Mutating an antibody against a SUI1 domain-containing protein

A lysine at the very end of a helix, its long side chain tipped with a positive charge, was the landmark of this site. It belonged to a SUI1 domain-containing protein from a Marinimicrobia bacterium, and the binder was an antibody Fv. All the structures and binding effects here came from calculation, and none from experiment.

The target sequence: MEEIPNREQNLRIHLDRKVGGKVLTVIRGYRGTSERLKELGKYLRSSCSTGGSVKNNEILIQGNFREKVRDLLQTKGYQAKLSGG

The starting heavy and light variable domains: VH: QVQLVQSGAEVKKPGSSVKVSCKASGGIFSRYVYGWVRQAPGQGLEWVGSVLPKYDLANYARKFQGRVTITADKSSNIAYMELTSLRFEDTAVYYCARFGRGPTFLGPGETLEDNYVWGQGTTVTVSS VL: QSALTQPPSASGSPGQSVTISCTGTYNKGVSGNQVSWYQQHAGKVPKLMIFEVNRRASGVPDRFSGSKSGNTASLTVSGLQAEDEADYYCSSDDLSLNGWVFGGGTKLTVL

Computed backbone of the complex, before any changes:
């Protein structure tokens, strides 16, 4: 899977609610290498000052950072939209 | 078209501080990342840091950590860079700029290259 | 110390082609397709030439082109002219540092 320009990505940002009232911000739809996705995940969790992981071609950010993540991705040139509520 | 207009030249003594301003026109100020880059005489371009005004999210190059504060005033559309404990080596032209980090949804008459705008530069001279 | 490596100099005669490289480390910048190139004549503000790896800015002649392969981006100047003599900088996001990086610059001399 080769890289494509950031503006050709169509990222979707979801909230995933967990037991105990915890939430994850989940970024789906990435097209590219797993190495690039891990770099993007590191950037997002650092910018939100929180933890997270990358698995199953998705970025998981601890907490409700849907709007901030969308804005950060957009500043990197990605098409990014909020999905769900 | 967006313009970045910077404050005038400064002459400072070692150990003092300088605060450079960068007024932006055009576009949605709070959603662009505003960066600061300097260039010492005869040297290359060096990133100092940046701010995303919407979140007051600042990032600094390691070299400047602890001496630089970069802020933005959303009500006036002005970004600031303050550098403290000035040294002779801080003599440089300081640019504010956008480096392609801004909204992906363009307004009327905007292009993607509008995300790549440089101010005119502010010369800071540190001398005794 | 730059995270993007450029040759310090390059040269060519009028009409020739010159290619300037910009190499990042394995997990940095250029592999994200967010590479820009700036031309800077002495005493002037840097001018955007190429953005997003290979897109020319408005008013930039088509003899300037950009490309990328792996962690190396390239700026090619064909049909070299005297006014192309300048410093050229690549730039990219540094995802690991939440910042930008610039290459050290390449002084292009037209012989």
């Amino acid at each position: 899977m080769e890289e494509i320009p950031n503006r050709e990505q169509n990222l979707r940002i979801h909230l995933d609610r967990k037991v105990g009232g915890k939430v994850l911000t989940v970024i789906r739809g990435y097209r590219g290498t797993s190495e690039r996705l891990k770099e993007l995940g590191k950037y997002l969790r650092s910018s939100c000052s929180t933890g997270g992981s990358v698995k199953n071609n998705e970025i998981l950010i601890q907490g409700n950072f849907r709007e901030k993540v969308r804005d950060l991705l957009q500043t990197k040139g990605y098409q990014a939209k909020l999905s769900g509520g | 078209q967006v313009q970045l207009v910077q404050s005038g030249a400064e002459v400072k003594k070692p150990g003092s501080s300088v605060k450079v301003s960068c007024k932006a026109s055009g576009g949605i100020f709070s959603r662009y990342v505003y960066g600061w880059v300097r260039q010492a005489p005869g040297q290359g371009l060096e990133w100092v840091g940046s701010v995303l005004p919407k979140y007051d999210l600042a990032n600094y190059a390691r070299k400047f950590q602890g001496r630089v504060t970069i802020t933005a005033d959303k009500s006036s559309n002005i970004a600031y860079m303050e550098l403290t404990s000035l040294r002779f080596e801080d003599t440089a032209v300081y640019y504010c700029a956008r480096f392609g980090r801004g909204p992906t949804f363009l307004g009327p008459g905007e292009t993607l290259e509008d995300n790549y705008v440089w101010g005119q530069g502010t010369t800071v001279t540190v001398s005794s | 110390q730059s995270a993007l490596t450029q040759p310090p100099s390059a040269s060519g005669s009028p009409g020739q082609s010159v290619t300037i490289s910009c190499t990042g480390t394995y997990n940095k910048g250029v592999s994200g397709n967010q590479v820009s190139w700036y031309q800077q004549h002495a005493g002037k503000v840097p001018k955007l030439m190429i953005f997003e790896v290979n897109r020319r800015a408005s008013g930039v002649p088509d003899r300037f082109s950009g490309s990328k392969s792996g962690n190396t981006a390239s700026l090619t100047v064909s049909g070299l002219q005297a006014e192309d003599e300048a410093d050229y900088y690549c730039s990219s996001d540094d995802l690991s540092l939440n910042g930008w990086v610039f290459g050290g610059g390449t002084k292009l001399t037209v012989l």

H: marks heavy-chain residues and L: light-chain residues, numbered sequentially along each chain rather than by an antibody convention. Residues without a prefix are the target's.

That lysine was Lys76. In the starting model it formed a salt bridge with L:Asp93 and lay against L:Leu95. The heavy chain met the same helix at Lys68, Asp71, Gln74 and Thr75, while the light chain also reached Ile4 through Arg7 and a helical face bearing Arg36, Glu39 and Tyr43. Each candidate was built on the baseline, the best design up to that point, and compared with it.

1. L:Tyr26 to Ala was predicted to be harmless. The tyrosine, in CDR-L1, had rested against Glu35, whereas alanine made no lasting contact with the target. Losing a whole aromatic ring at no apparent cost suggested that this contact contributed little. The baseline stayed as it was.

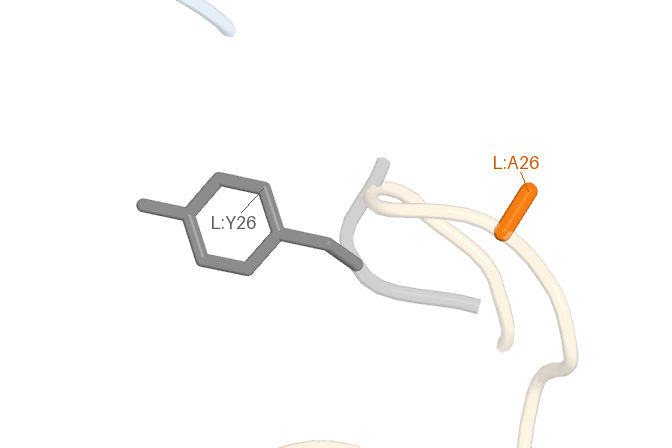
L:Tyr26 to Ala is shown with the old binder laid onto the new pose, the old side chain gray and the new one orange; target residues, blue in these close-ups, are too distant to appear. These views use one predicted model apiece and draw its polar contacts as dashes; the description keeps to bonds found in a majority of the models.

2. L:Ser96 to Gly left predicted binding about the same. Neither residue at this CDR-L3 position held a steady contact, so the serine hydroxyl seemed dispensable. Elsewhere H:Phe105 settled against Gln74, without evident benefit, and the mutation was not kept.

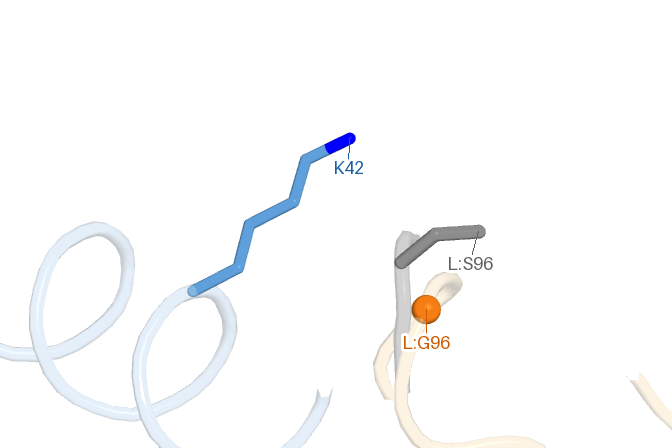
L:Ser96 to Gly is shown beside Lys42.

3. H:Tyr55 to Arg together with H:Leu112 to Val gave a much poorer predicted binder. In CDR-H2, the tyrosine had packed against Lys68 and Asp71 and hydrogen-bonded to Asp71; arginine preserved the packing and formed a salt bridge with that aspartate. In CDR-H3, the shorter valine lost the leucine's contact with Arg7, and L:Asn33 also let go of Ile4 and Pro5. Either mutation could have been responsible, but a new salt bridge was not enough to save the pair.

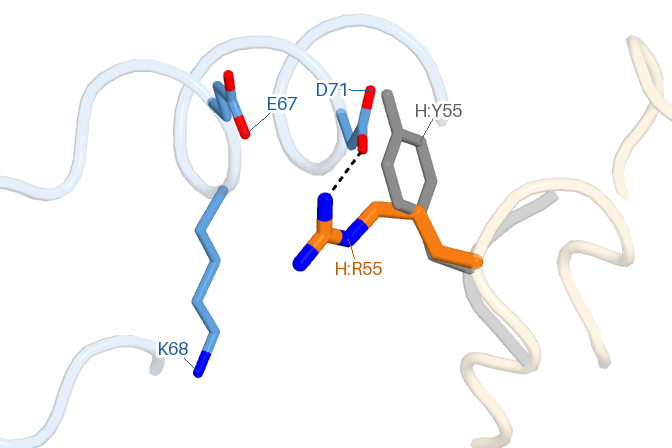
H:Tyr55 to Arg is shown with Glu67, Lys68 and Asp71, the old binder laid onto the new pose.

4. H:Val33 to Phe was predicted to weaken binding. Both side chains packed against Thr75 from CDR-H1. With the ring present, H:Arg101 gained a backbone hydrogen bond with Thr75, but the bonds from H:Thr104 and L:Asn33 to the backbones of Tyr78 and Ile4 disappeared. The extra bulk may have disturbed the surrounding fit, and valine stayed.

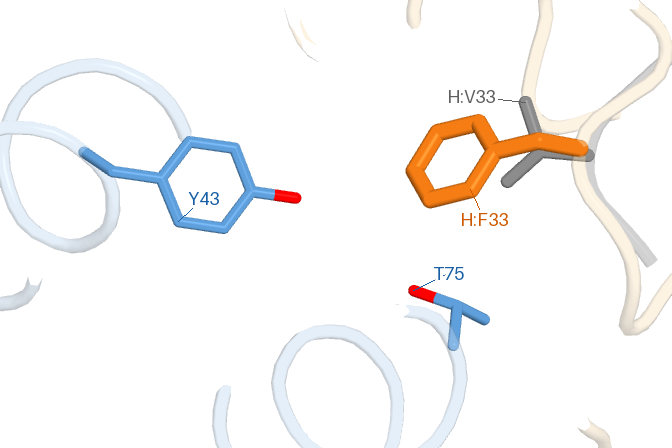
H:Val33 to Phe is shown with Tyr43 and Thr75.

5. H:Gly102 to Arg produced a better predicted binder. The glycine in CDR-H3 had only grazed Gln74 and Thr75, and the arginine merely grazed Gln74, so direct contact did not explain the result. Across in CDR-L3, however, the backbones of L:Asp94 and L:Leu97 now hydrogen-bonded to Lys76, and L:Asn98 to Tyr43, although H:Thr104 lost its bond to Tyr78. Replacing a flexible glycine may have changed how the loops sat. This candidate became the baseline.

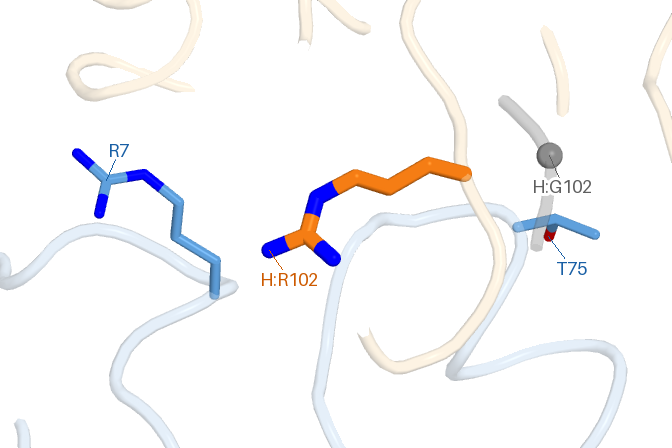
H:Gly102 to Arg is shown with Arg7 and Thr75.

6. H:Tyr55 to Phe combined with L:Leu95 to Phe brought a large predicted loss. The first mutation kept the ring against Lys68 and Asp71 but removed the hydroxyl that bonded to Asp71. The second extended the CDR-L3 packing beyond Arg36 and Glu39 to Leu40, Lys76 and Tyr78, while the loop's backbone bonds to Lys76 vanished. A missing hydroxyl, a crowded loop or both could have been the cause, and neither mutation was retained.

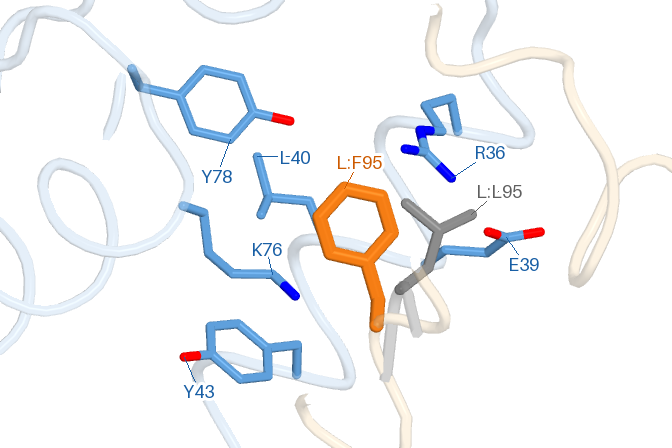
L:Leu95 to Phe is shown among Arg36, Glu39, Leu40, Tyr43, Lys76 and Tyr78.

7. H:Leu57 to Phe with L:Ser31 to Glu was predicted to be very harmful. Phenylalanine in CDR-H2 maintained the leucine's contact with Ser47 and added Leu72. In CDR-L1, where serine had just brushed Glu3, glutamate formed a salt bridge with Arg36 but also came close to the negative Glu39. On a surface of mixed charge, one side chain can meet attraction and repulsion together. The CDR-L3 backbone bonds to Lys76 were lost as well, and the two mutations' effects could not be separated.

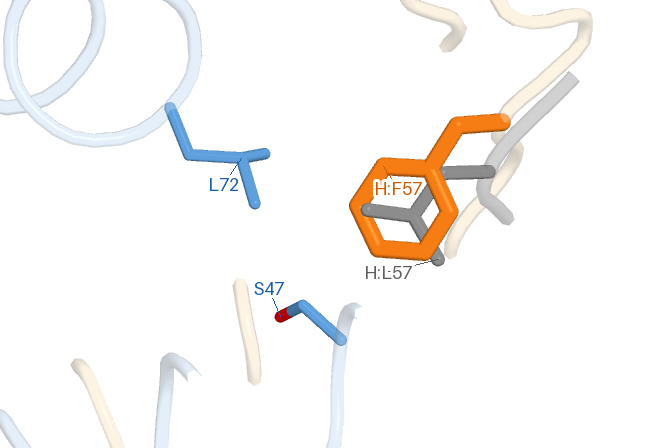
H:Leu57 to Phe is shown with Ser47 and Leu72.

8. H:Leu57 to Gly, on its own, was predicted to weaken binding greatly. Removing the side chain ended the packing against Ser47, and the CDR-L3 backbone again released Lys76. The leucine's modest-looking contact may have helped seat the antibody, or glycine may have loosened CDR-H2. Leucine remained in the baseline.

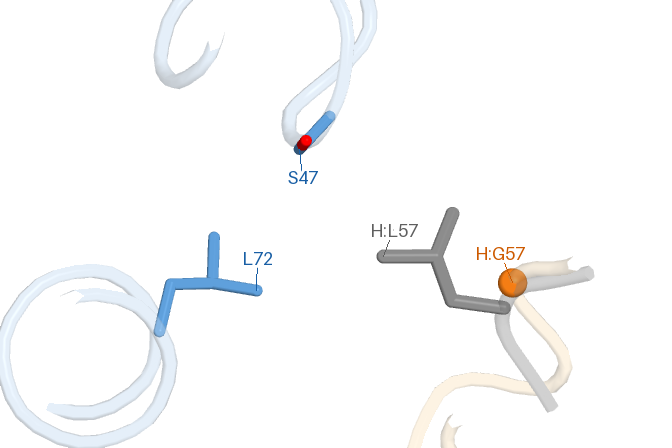
H:Leu57 to Gly is shown with Ser47 and Leu72.

9. H:Val33 to His plus L:Glu52 to Gln made a far poorer predicted binder. Histidine still packed against Thr75 and added a hydrogen bond to it. Glutamine in CDR-L2, similar in shape to glutamate but uncharged, gave up the salt bridge with Arg7 and scarcely reached that residue. The lost charge was a plausible cause, but so was another ring at H:33, given the earlier phenylalanine.

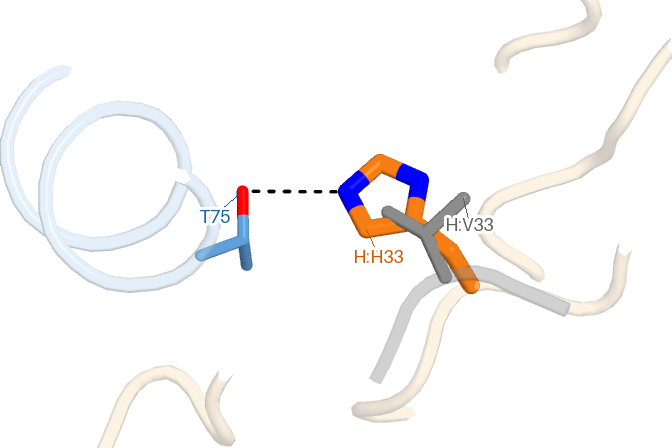
H:Val33 to His is shown beside Thr75.

10. H:Leu52 to Phe was predicted to be neutral. In CDR-H2 the leucine had lightly touched Leu72 and Thr75, while the ring packed against both and against Asp71. Meanwhile the CDR-L3 hydrogen bonds to Lys76 and Tyr43 disappeared, so gains and losses may have cancelled. There seemed to be room for an aromatic residue here, but the baseline did not change.

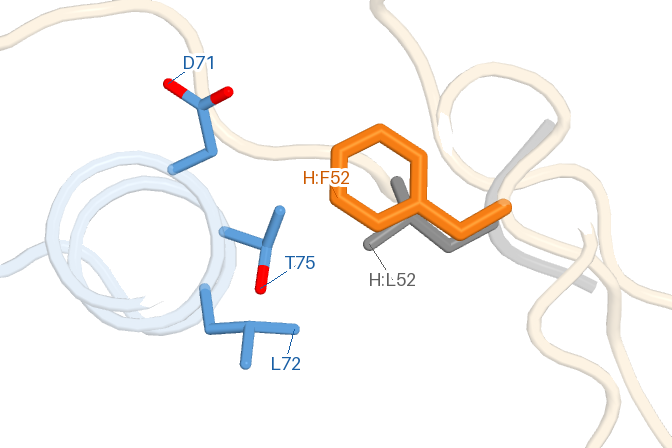
H:Leu52 to Phe is shown with Asp71, Leu72 and Thr75.

11. L:Ser31 to Asn made no real difference to predicted binding. A glancing contact with Glu3 gave way to an equally faint one with Asn6, and H:Leu112 packed against Arg7. One small, neutral polar residue apparently served as well as another, and serine stayed.

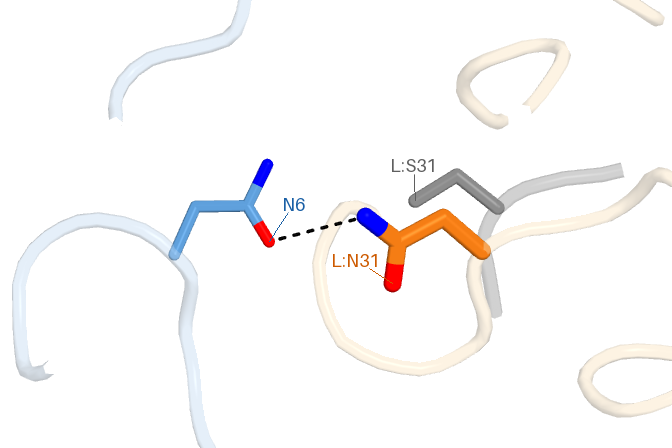
L:Ser31 to Asn is shown beside Asn6.

12. L:Gly32 to Lys alongside L:Asn33 to Gln was predicted to be harmless. The glycine had been marginally in touch with Glu3 and Arg36; lysine bonded to Glu3 through its backbone, without a salt bridge. Glutamine extended the asparagine's packing on Pro5 to Glu3 and Ile4 and hydrogen-bonded to the Glu3 backbone. This closer hold on the target's N-terminus came with loss of the CDR-L3 backbone bonds to Lys76, and the pair was not adopted.

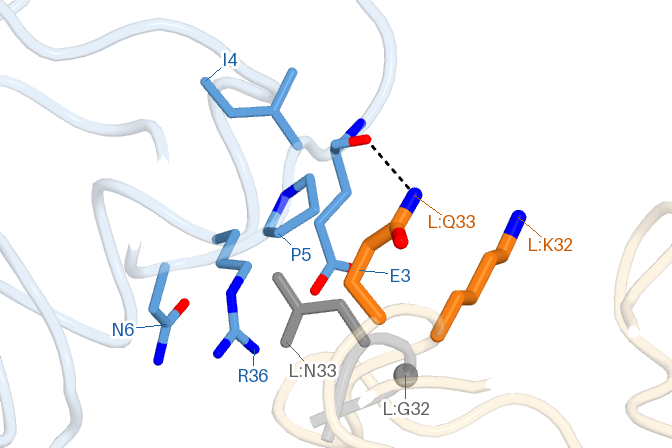
L:Gly32 to Lys and L:Asn33 to Gln are shown with Glu3, Ile4, Pro5, Asn6 and Arg36.

13. L:Glu52 to Arg led to a large predicted loss. A positive side chain replaced the acidic partner of Arg7 and hardly contacted it. The pose shifted, and the salt bridge between L:Asp93 and Lys76 also broke. Together with the glutamine in candidate 9, this suggested that Arg7 needed a negative charge opposite it, so glutamate stayed.

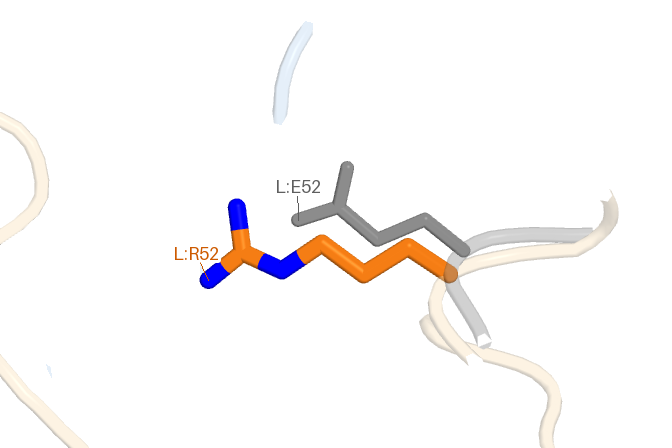
L:Glu52 to Arg is shown with the old binder laid onto the new pose and no target residue near enough to draw.

14. L:Gln34 to Met left the predicted strength of binding essentially unchanged. Glutamine, in CDR-L1, had packed against Asn6, while methionine only skimmed Asn6 and Lys76. The polar amide appeared unnecessary in this baseline, but replacing it offered no advantage and the candidate was set aside.

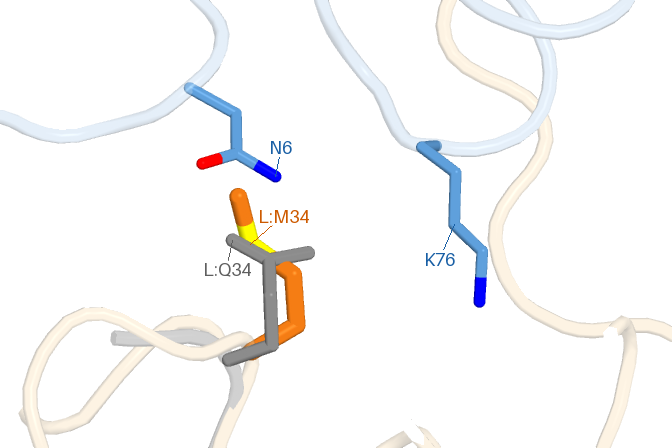
L:Gln34 to Met is shown with Asn6 and Lys76.

15. With L:Arg55 to Lys, predicted binding held level. Both residues placed a positive charge from CDR-L2 near Arg7, so any repulsion presumably persisted. The swap did not reveal whether removing that charge would help, and arginine was retained.

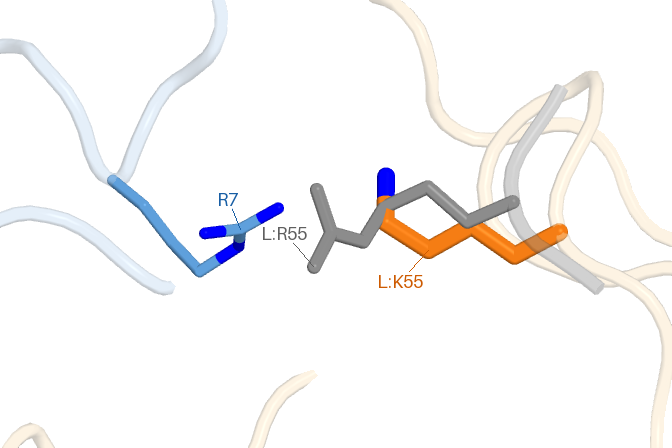
L:Arg55 to Lys is shown beside Arg7.

16. L:Asp94 to Trp paired with L:Leu95 to Thr came out as neither a predicted gain nor a loss. Tryptophan made no stable contact where the aspartate's backbone had bonded to Lys76. Threonine exchanged the leucine's packing on Arg36 and Glu39 for slight touches on Glu39, Tyr43 and Lys76. New hydrogen bonds from H:Arg101 and H:Arg102 to Gln74 may have compensated for the looser CDR-L3. The baseline stood.

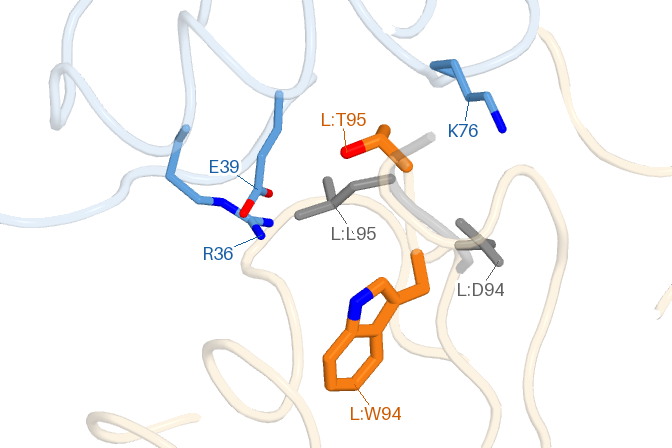
L:Asp94 to Trp and L:Leu95 to Thr are shown with Arg36, Glu39 and Lys76.

17. L:Gln34 to Met together with L:Ser96 to Thr was predicted to strengthen binding. Methionine packed against Asn6 as glutamine had. Serine had been at the edge of contact with Lys42, Tyr43 and Ser46, whereas threonine, with its extra methyl group, packed against Glu39 and Lys42. The CDR-L1 backbone gained hydrogen bonds to Arg36 and Glu39, though L:Asp93 lost its salt bridge with Lys76. Methionine alone had been neutral, which pointed to threonine or the combination, but threonine was never tried alone. Both mutations entered the baseline.

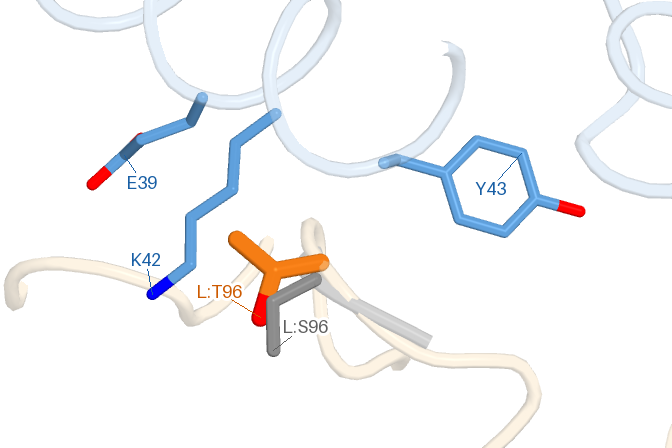
L:Ser96 to Thr is shown with Glu39, Lys42 and Tyr43.

18. L:Leu97 to Phe was predicted to be harmful. The backbone bond from this CDR-L3 position to Lys76 survived, but the ring added no contact. In CDR-L1, L:Tyr26 left Glu3, and the backbone bonds from L:Gly29 to Glu39 and L:Val30 to Arg36 were lost. The larger side chain may have unsettled the light-chain loops, which a new salt bridge between H:Lys54 and Glu67 did not offset. Leucine stayed.

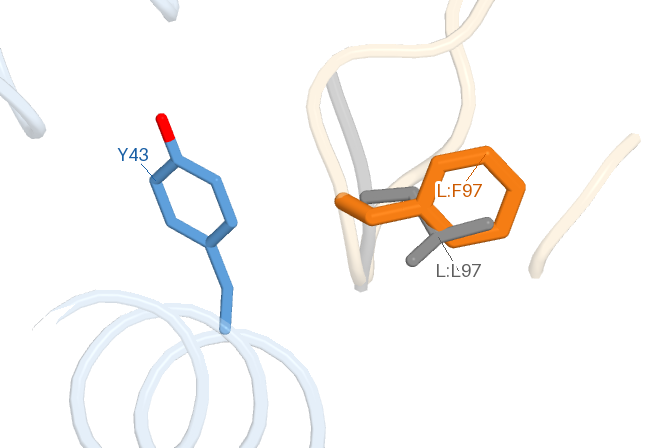
L:Leu97 to Phe is shown beside Tyr43.

The best design overall was candidate 17, carrying H:Gly102 to Arg, L:Gln34 to Met and L:Ser96 to Thr. It was a better predicted binder than the starting antibody, and its interface was modelled with confidence.

Its sequence: VH: QVQLVQSGAEVKKPGSSVKVSCKASGGIFSRYVYGWVRQAPGQGLEWVGSVLPKYDLANYARKFQGRVTITADKSSNIAYMELTSLRFEDTAVYYCARFGRRPTFLGPGETLEDNYVWGQGTTVTVSS VL: QSALTQPPSASGSPGQSVTISCTGTYNKGVSGNMVSWYQQHAGKVPKLMIFEVNRRASGVPDRFSGSKSGNTASLTVSGLQAEDEADYYCSSDDLTLNGWVFGGGTKLTVL

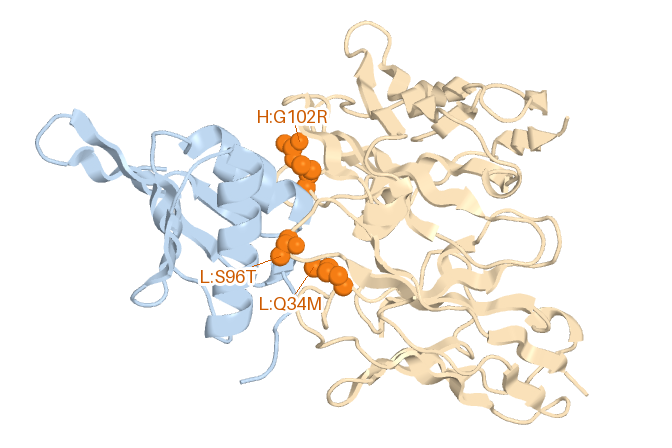
The final complex is shown with the target pale blue, the binder pale orange and the side chains that differ from the start as orange spheres.

What, then, did this target want? The predictions most clearly favored an acid at L:52 facing Arg7 and a leucine at H:57 against Ser47. Along the helix leading to Lys76, they favored compact valine at H:33 against Thr75 and were consistent with keeping tyrosine at H:55, its hydroxyl on Asp71, although that position was only ever changed in pairs. They also preferred arginine to glycine at H:102, apparently for indirect reasons.

In the best model, the backbones of L:Asp94 and L:Leu97 held Lys76, though some candidates shed those bonds at no predicted cost. The CDR-L1 backbone and L:Leu95 met Arg36 and Glu39, L:Asn98 bonded to Tyr43, and L:Asn33 held the N-terminal stretch. Small, branched threonine at L:96, against Glu39 and Lys42, was favored in the company of methionine at L:34.

The predictions argued against a positive charge at L:52, glycine at H:57 and phenylalanine at H:33 or L:97. Above all, they gave little reason to chase individual contacts: an added ring or salt bridge often came with losses elsewhere, and the favored designs were those in which several loops fitted the target together.